Shaping an antibody against NusA

The target was the probable transcription termination protein NusA from Halococcus morrhuae: MRVTLSDTALRHIALFEDVTGASAVDCLVDDDRVCFLVATGEMSDAIGPDGTTVEQVEERLDKRVSLVENADTAELFVANALAPAVVHNVTISENASTVAYAEVDRADTGVAIGRDGETIETARRLAERQFDIDDIELA

The starting binder was an antibody Fv, made of heavy and light variable domains: VH: EVQLVQSGAEVKKPGSSVKVSCKASGGTFSRYEIGWVRQAPGQGLEWMGGIIPILGRADYAQKFQGRVTITADESTTTAYMELSGLTSDDTAVYYCARDYYGSGFDYWGQGTTVTVSS VL: EIVLTQSPDFQSVTPKEKVTITCRASQRIGSYLHWYQQKPDQPPKLLIKYASQSISGVPSRFSGSGSGTDFTLTINGLEAEDAGTYYCHQSYSLPWTFGPGTKVDIK

Predicted starting complex, target first:
Amino acid sequence: MRVTLSDTALRHIALFEDVTGASAVDCLVDDDRVCFLVATGEMSDAIGPDGTTVEQVEERLDKRVSLVENADTAELFVANALAPAVVHNVTISENASTVAYAEVDRADTGVAIGRDGETIETARRLAERQFDIDDIELA
Amino acid sequence: EVQLVQSGAEVKKPGSSVKVSCKASGGTFSRYEIGWVRQAPGQGLEWMGGIIPILGRADYAQKFQGRVTITADESTTTAYMELSGLTSDDTAVYYCARDYYGSGFDYWGQGTTVTVSS
Amino acid sequence: EIVLTQSPDFQSVTPKEKVTITCRASQRIGSYLHWYQQKPDQPPKLLIKYASQSISGVPSRFSGSGSGTDFTLTINGLEAEDAGTYYCHQSYSLPWTFGPGTKVDIK
């Protein structure tokens, strides 16, 4: 899957990789927050002991940082993007548009949406960029 | 070892153009930004613009927009800066320098003196 | 455009003493600030990246601190070869800009 990275995203990725030692595959940059798509298996390096490594990234960027672990399949990817919500199943429907239906634990619906919808919106943006998924619906 | 070698000094007339080359060796070229920084006699450093060779996109300081063109040739690992419409205010030493996505210019060329005489 | 200011404009310092140079940004730039040394008739040389990160081959007497808008370069124990002009540089947003420089002379 090929994505286009802005100059700002590339600079943030370089700083992230220098601080954490983990690799980022994608980066979404907003005014007050940044989301890194972390290479599979590298989340613990990115987060660091008690979250101290990702906190250093936040301090240096002067922005809030969130992390999503990359995956090789669309279904796992969508589940990862909604973490820490418990996702029981993801089904991809391809009709007029491609929609991922994520079956989220009832207790975790709020977690999957996130404050002001940040989590679900971030998940939608990453899924569109990485897998051409047009939308994510919570079931 | 990374090395940036620039073309030689130039004397130019007002209204003409100058094209300075920057040959990179000893490291990865395509993913590093080549930036261009100039320094007028007795003055500080002024960023003009830069290019990331693999992306092919150049960015320019607004002051130079429309007069400067920055390009890169991956096959020769050489970047170029061309400045047109020269005036005596363009008399300066022109440096190329290498950067990795805003981490600082870690290697610099030796500088190219451009003198614009009226 | 982000404006960097430096203080002082110049200073004359006795060898072995501490040199402190400050750089202030017109807006918050996180830690996207770098320090360079330039000696006469030479290109600049990177001393410190990302406000405080050391560079291999640069003497340990050079250190940097700060984040946001206020940054400091410290030379702890000035040596004769340290005479020159010191520049800060921000890479937070385009256009990238440099501070006006601080000249350091040896008494």

The site was a largely helical surface of NusA. It included acidic Asp7, Asp18 and Asp62, basic Arg11 and Arg60, polar His12, and nonpolar Leu10, Ala14, Leu15 and Leu61. Antibody residues are marked heavy or light, and are numbered sequentially along each chain rather than by an antibody convention.

All structures and binding changes here were predicted by computer, with nothing measured in the lab. Each variant was built on the best design so far, beginning with an antibody that had no reliable predicted position on the target.

The first variant, heavy E33A/Y100F, was predicted to be a neutral change. It removed a negative charge from CDR-H1, the first heavy binding loop, and a hydroxyl from an aromatic ring in CDR-H3. The antibody still could not be placed with confidence, so there were no contacts to interpret, and the starting design stayed.

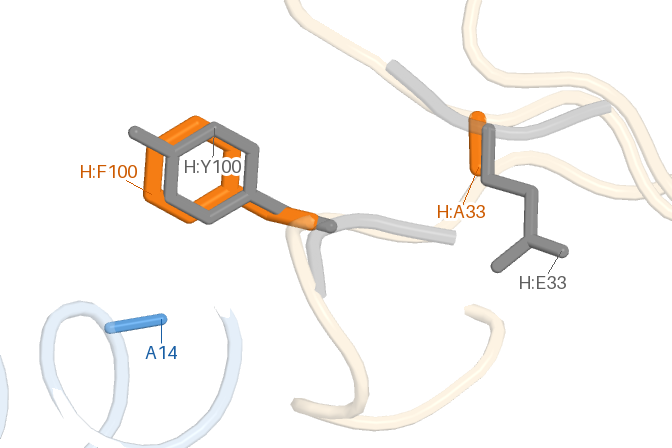
Heavy E33A/Y100F with target Ala14, showing old side chains in gray, new ones in orange and the target in blue. Here and below, any dashes link polar atoms that lie close in one sampled model; only those that persist from model to model count as bonds in the text.

Heavy E33A/G50E/D59K left the modelled complex as poor as before. Alongside the alanine, it added an acid at heavy position 50 and reversed the charge at heavy position 59, both in CDR-H2. This rearrangement of charges produced no dependable pose and was dropped.

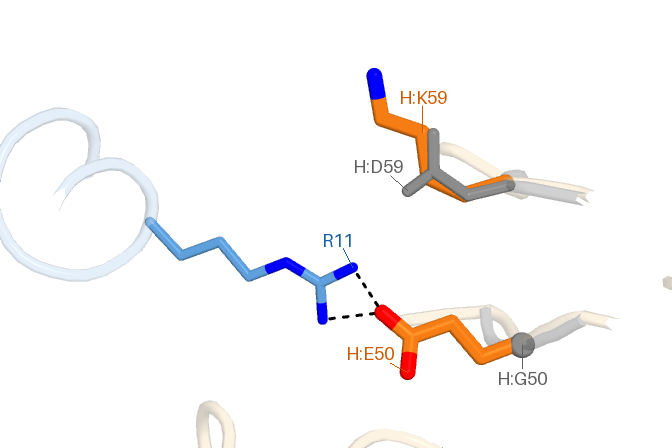
Heavy G50E/D59K with target Arg11, the old binder laid onto the new pose.

With heavy E33W alone, binding was likely to be comparable to the start. Tryptophan offers a broad surface for packing, but the antibody's placement remained uncertain, and the swap was not kept.

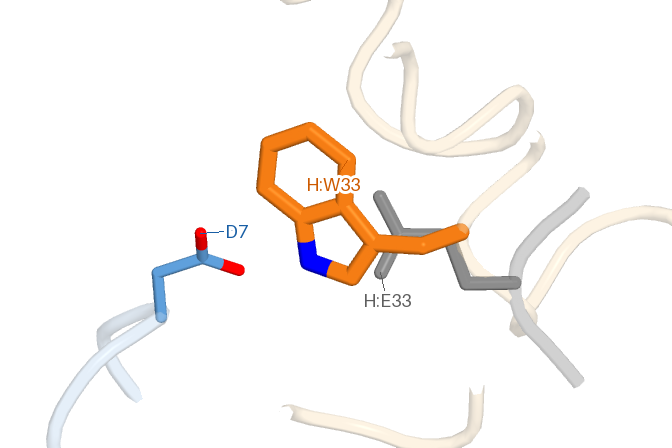
Heavy E33W with target Asp7.

As a result of heavy E33A/G50F, predicted affinity was neither gained nor lost. Trimming the CDR-H1 acid and putting a phenyl ring in CDR-H2 made the surface more hydrophobic without defining an interface. The starting design stayed again.

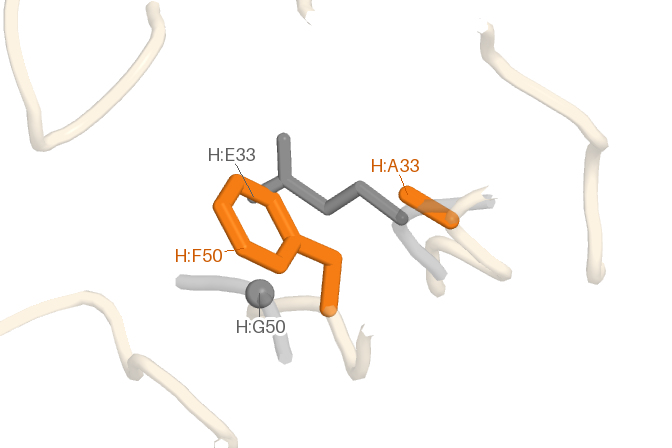
Heavy E33A/G50F, with no target residue close enough to draw.

Heavy E33A with light L94H yielded a predicted binder as poor as the start. Histidine put a polar ring in place of a greasy side chain in CDR-L3, and the pose was still unresolved. This variant was nevertheless carried forward as the best design so far, without evidence that either swap helped.

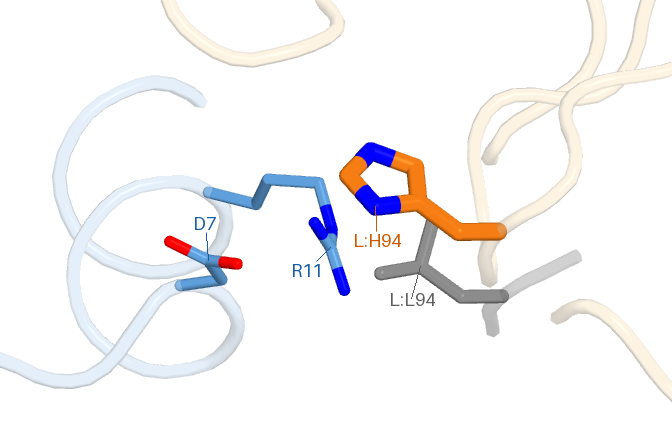
Light L94H with target Asp7 and Arg11.

For heavy G50Y/D59R with light H94T, the computed outcome was strongly positive for binding. A defined pose appeared, in which heavy Tyr50 hydrogen-bonded to target Asp7, while heavy Arg59 lay against the same aspartate and formed a salt bridge with it. Light Thr94 only grazed target Arg11.

A plausible reading was that the target's carboxylate now had a hydrogen-bond donor and a positive partner, where CDR-H2 had offered a glycine and another acid. The swaps arrived together, so none could take the credit alone. All three were kept.

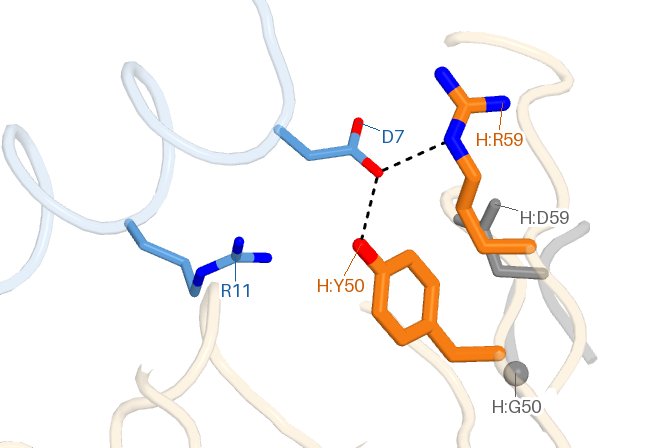
Heavy G50Y/D59R with target Asp7 and Arg11.

The next variant, heavy Y50G/R59H with light T94L, was predicted to be a far worse binder. Glycine could not supply the tyrosine's hydrogen bond to target Asp7, and histidine, shorter than arginine and usually uncharged, was an unlikely substitute in the salt bridge. Leucine also added bulk near target Arg11. The defined pose vanished, and the variant was discarded.

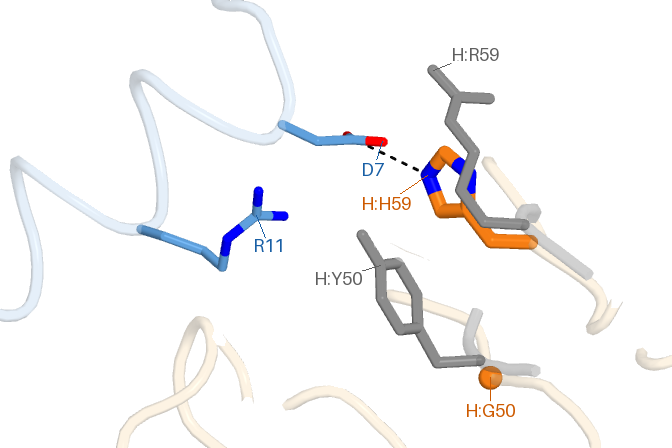
Heavy Y50G/R59H with target Asp7 and Arg11.

Heavy R57T with light S93E greatly destabilized the modelled complex. Heavy Arg57, in CDR-H2, had hydrogen-bonded to the backbone of target Leu5 and formed a salt bridge with target Asp7, whereas light Ser93, in CDR-L3, had only brushed target Arg11. No trustworthy pose remained. Losing the arginine seemed the likelier cause, since threonine has neither its reach nor its charge. Neither swap was kept.

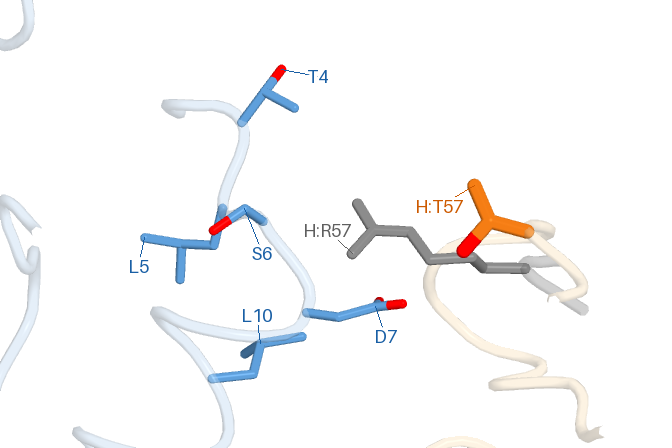
Heavy R57T with target Thr4, Leu5, Ser6, Asp7 and Leu10.

With heavy A33N and light Q53K/W96Y, binding was expected to be about the same. In CDR-L2, light Gln53 had hydrogen-bonded to target Asp18 and rested against target Arg60. The lysine concentrated on Asp18, packing against it, forming a salt bridge and hydrogen-bonding to its backbone, while light Ser52 gained a hydrogen bond to target Arg60.

In CDR-L3, light Tyr96 leaned on target Arg11, which the tryptophan had scarcely reached. Heavy position 33 made no steady contact either way. The richer contacts brought no clear benefit, and the variant was set aside.

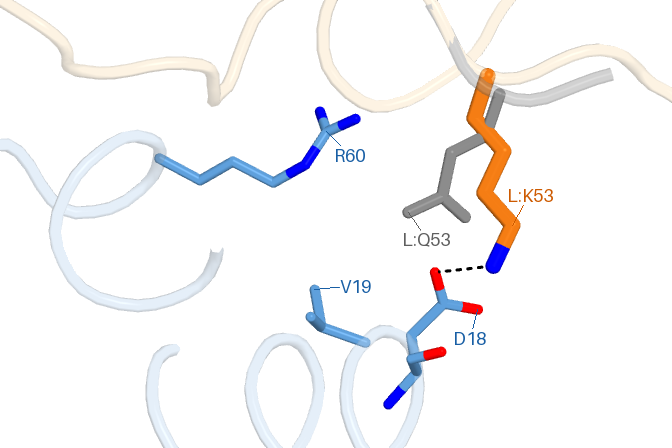
Light Q53K with target Asp18, Val19 and Arg60.

When light Q53K was made alone, predicted affinity was lost. The lysine replaced glutamine's hydrogen bond to target Asp18 with a salt bridge and lay against both Asp18 and Arg60, and light Ser52 again bonded to that arginine. Across the interface, however, heavy Tyr50 lost its hydrogen bond to target Asp7, and heavy Arg59 no longer packed against that residue. An attractive local pairing may have shifted the antibody at the expense of distant contacts. The swap was rejected.

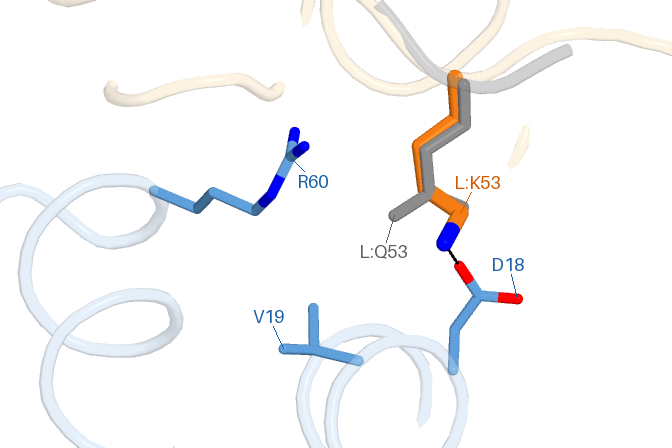
The single swap light Q53K with target Asp18, Val19 and Arg60.

Heavy Y50H/R59D with light T94L yielded a much looser predicted binder. Aspartate put a negative charge where arginine had paired with target Asp7, and histidine may have been too short to replace the tyrosine's hydrogen bond. Leucine again replaced the threonine beside target Arg11, so its share of the damage could not be separated. The antibody lost its settled position, and the variant was dropped.

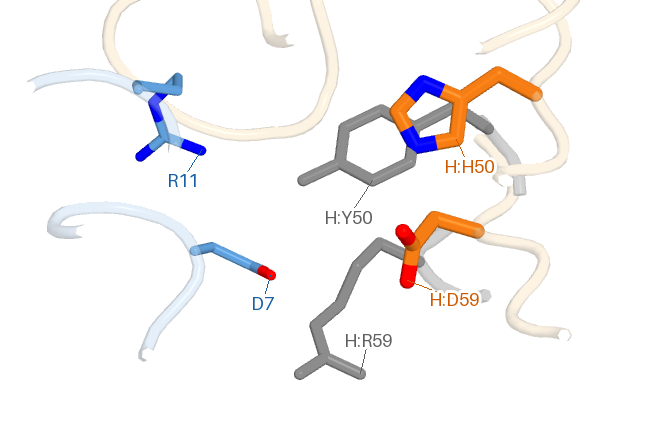
Heavy Y50H/R59D with target Asp7 and Arg11.

For heavy A33N with light S52D/Q53K/S93E, the computed outcome was a large gain in binding. Light Ser52 had only skimmed target Arg60, but Asp52 formed a salt bridge with it. Light Lys53 traded glutamine's hydrogen bond for a salt bridge to target Asp18 and packed against both target residues, which put its positive charge close to that of Arg60. Light Glu93, like the serine, hardly met target Arg11, and heavy Asn33 made no steady contact.

Light Asp52 was the only swap not tried before, and it may have both held the target arginine and offset repulsion from the lysine, though no variant isolated it. All four swaps were kept. The tolerance of light Glu93 here also pointed to heavy R57T as the cause of that earlier collapse.

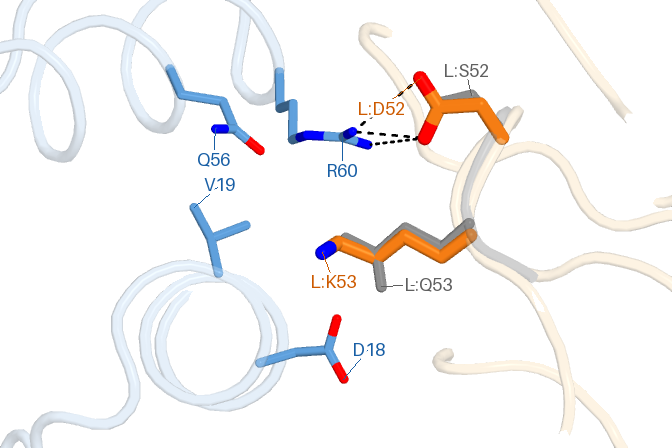
Light S52D/Q53K with target Asp18, Val19, Gln56 and Arg60.

Light K53Q/W96Y was, by prediction, a roughly neutral change. Glutamine gave up the lysine's packing and salt bridge for a hydrogen bond to target Asp18, but also removed the like charge beside target Arg60. Tyrosine again sat more closely against target Arg11 than tryptophan had. Either these effects balanced, or the lysine mattered little once light Asp52 was present. The best design so far was unchanged.

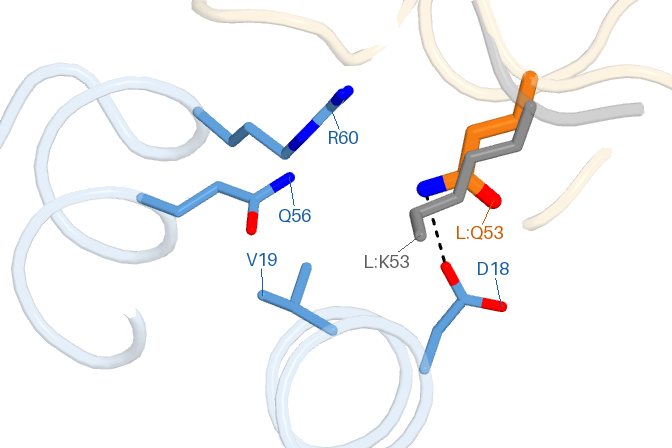
Light K53Q with target Asp18, Val19, Gln56 and Arg60.

Light E93D/W96Y left the modelled complex about as stable as before. Both old side chains had been at the fringe of target Arg11; now the aspartate formed a salt bridge with it and the tyrosine pressed against it. In CDR-L1, light Arg28 gained packing against target Asp62, and light Tyr32 gained a hydrogen bond to the backbone of target His12. These added contacts did not explain the flat result, and the swaps were not kept.

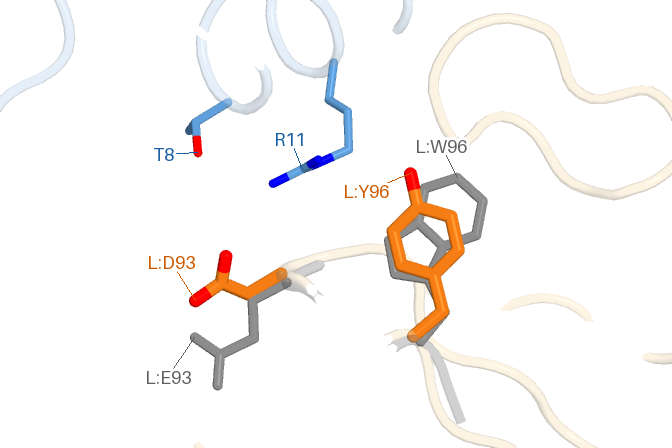
Light E93D/W96Y with target Thr8 and Arg11.

With heavy G27Y/A58T, predicted binding was comparable to the best design so far. Neither position, in CDR-H1 and CDR-H2 respectively, touched the target consistently before or after, which probably explained the indifference. Light Tyr32 again picked up a hydrogen bond to the backbone of target His12, but the variant was not carried forward.

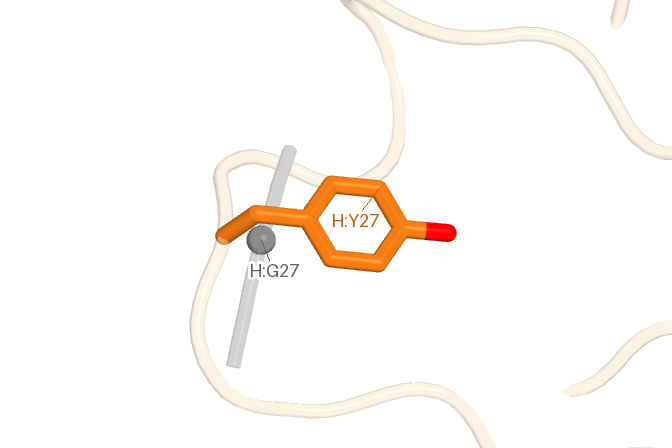
Heavy G27Y, with no target residue close enough to draw.

The best design overall carried heavy E33N/G50Y/D59R and light S52D/Q53K/S93E/L94T. It had a confidently modelled interface and was predicted to bind far better than the start.

Its sequence was: VH: EVQLVQSGAEVKKPGSSVKVSCKASGGTFSRYNIGWVRQAPGQGLEWMGYIIPILGRARYAQKFQGRVTITADESTTTAYMELSGLTSDDTAVYYCARDYYGSGFDYWGQGTTVTVSS VL: EIVLTQSPDFQSVTPKEKVTITCRASQRIGSYLHWYQQKPDQPPKLLIKYADKSISGVPSRFSGSGSGTDFTLTINGLEAEDAGTYYCHQSYETPWTFGPGTKVDIK

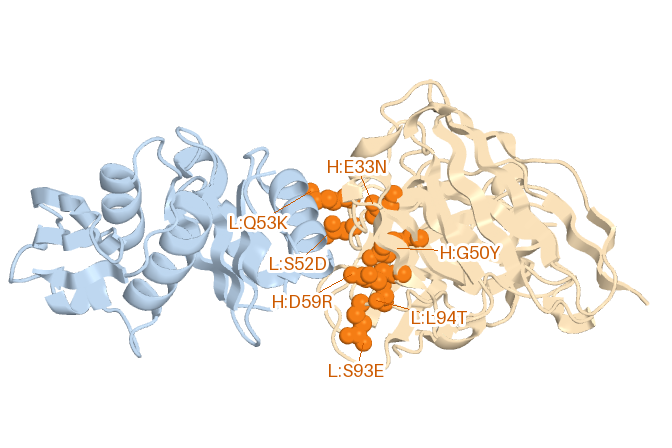
The whole final complex, with the target in pale blue, the binder in pale orange and side chains that differ from the start as orange spheres.

The predictions favored a binder that surrounded target Asp7 with long positive side chains and a hydrogen-bond donor. Heavy Arg57 and Arg59 supplied the charge, and heavy Tyr50 bonded to both target Asp7 and Arg11 in the final model. On the light side, they favored an acid at position 52 facing target Arg60, with lysine or glutamine at position 53 facing target Asp18. Light Lys49, in the framework, also paired with that aspartate, and light Arg28 paired with target Asp62.

Aromatic residues present from the start covered the nonpolar surface. Heavy Tyr100 and Tyr101 lay on target Ala14 and Leu10, light Tyr50 on target Leu15 and Asp18, and light Tyr32 among target Arg11, His12, Leu15 and Leu61. The backbones of light Ser91 and Tyr92 bonded to target Arg11, and that of light Ser31 to target Arg60. None of these was swapped once a pose existed, so their importance was inferred from the structure alone.

The predictions argued against stripping the CDR-H2 arginines and tyrosine, placing an acid opposite target Asp7, or introducing light Lys53 on its own. Extra contacts to target Arg11 from light positions 93 and 96 brought no clear gain, nor did swaps away from the interface. What they favored most was complementary charge at both target Asp7 and Arg60, with tyrosines packed against the helical surface.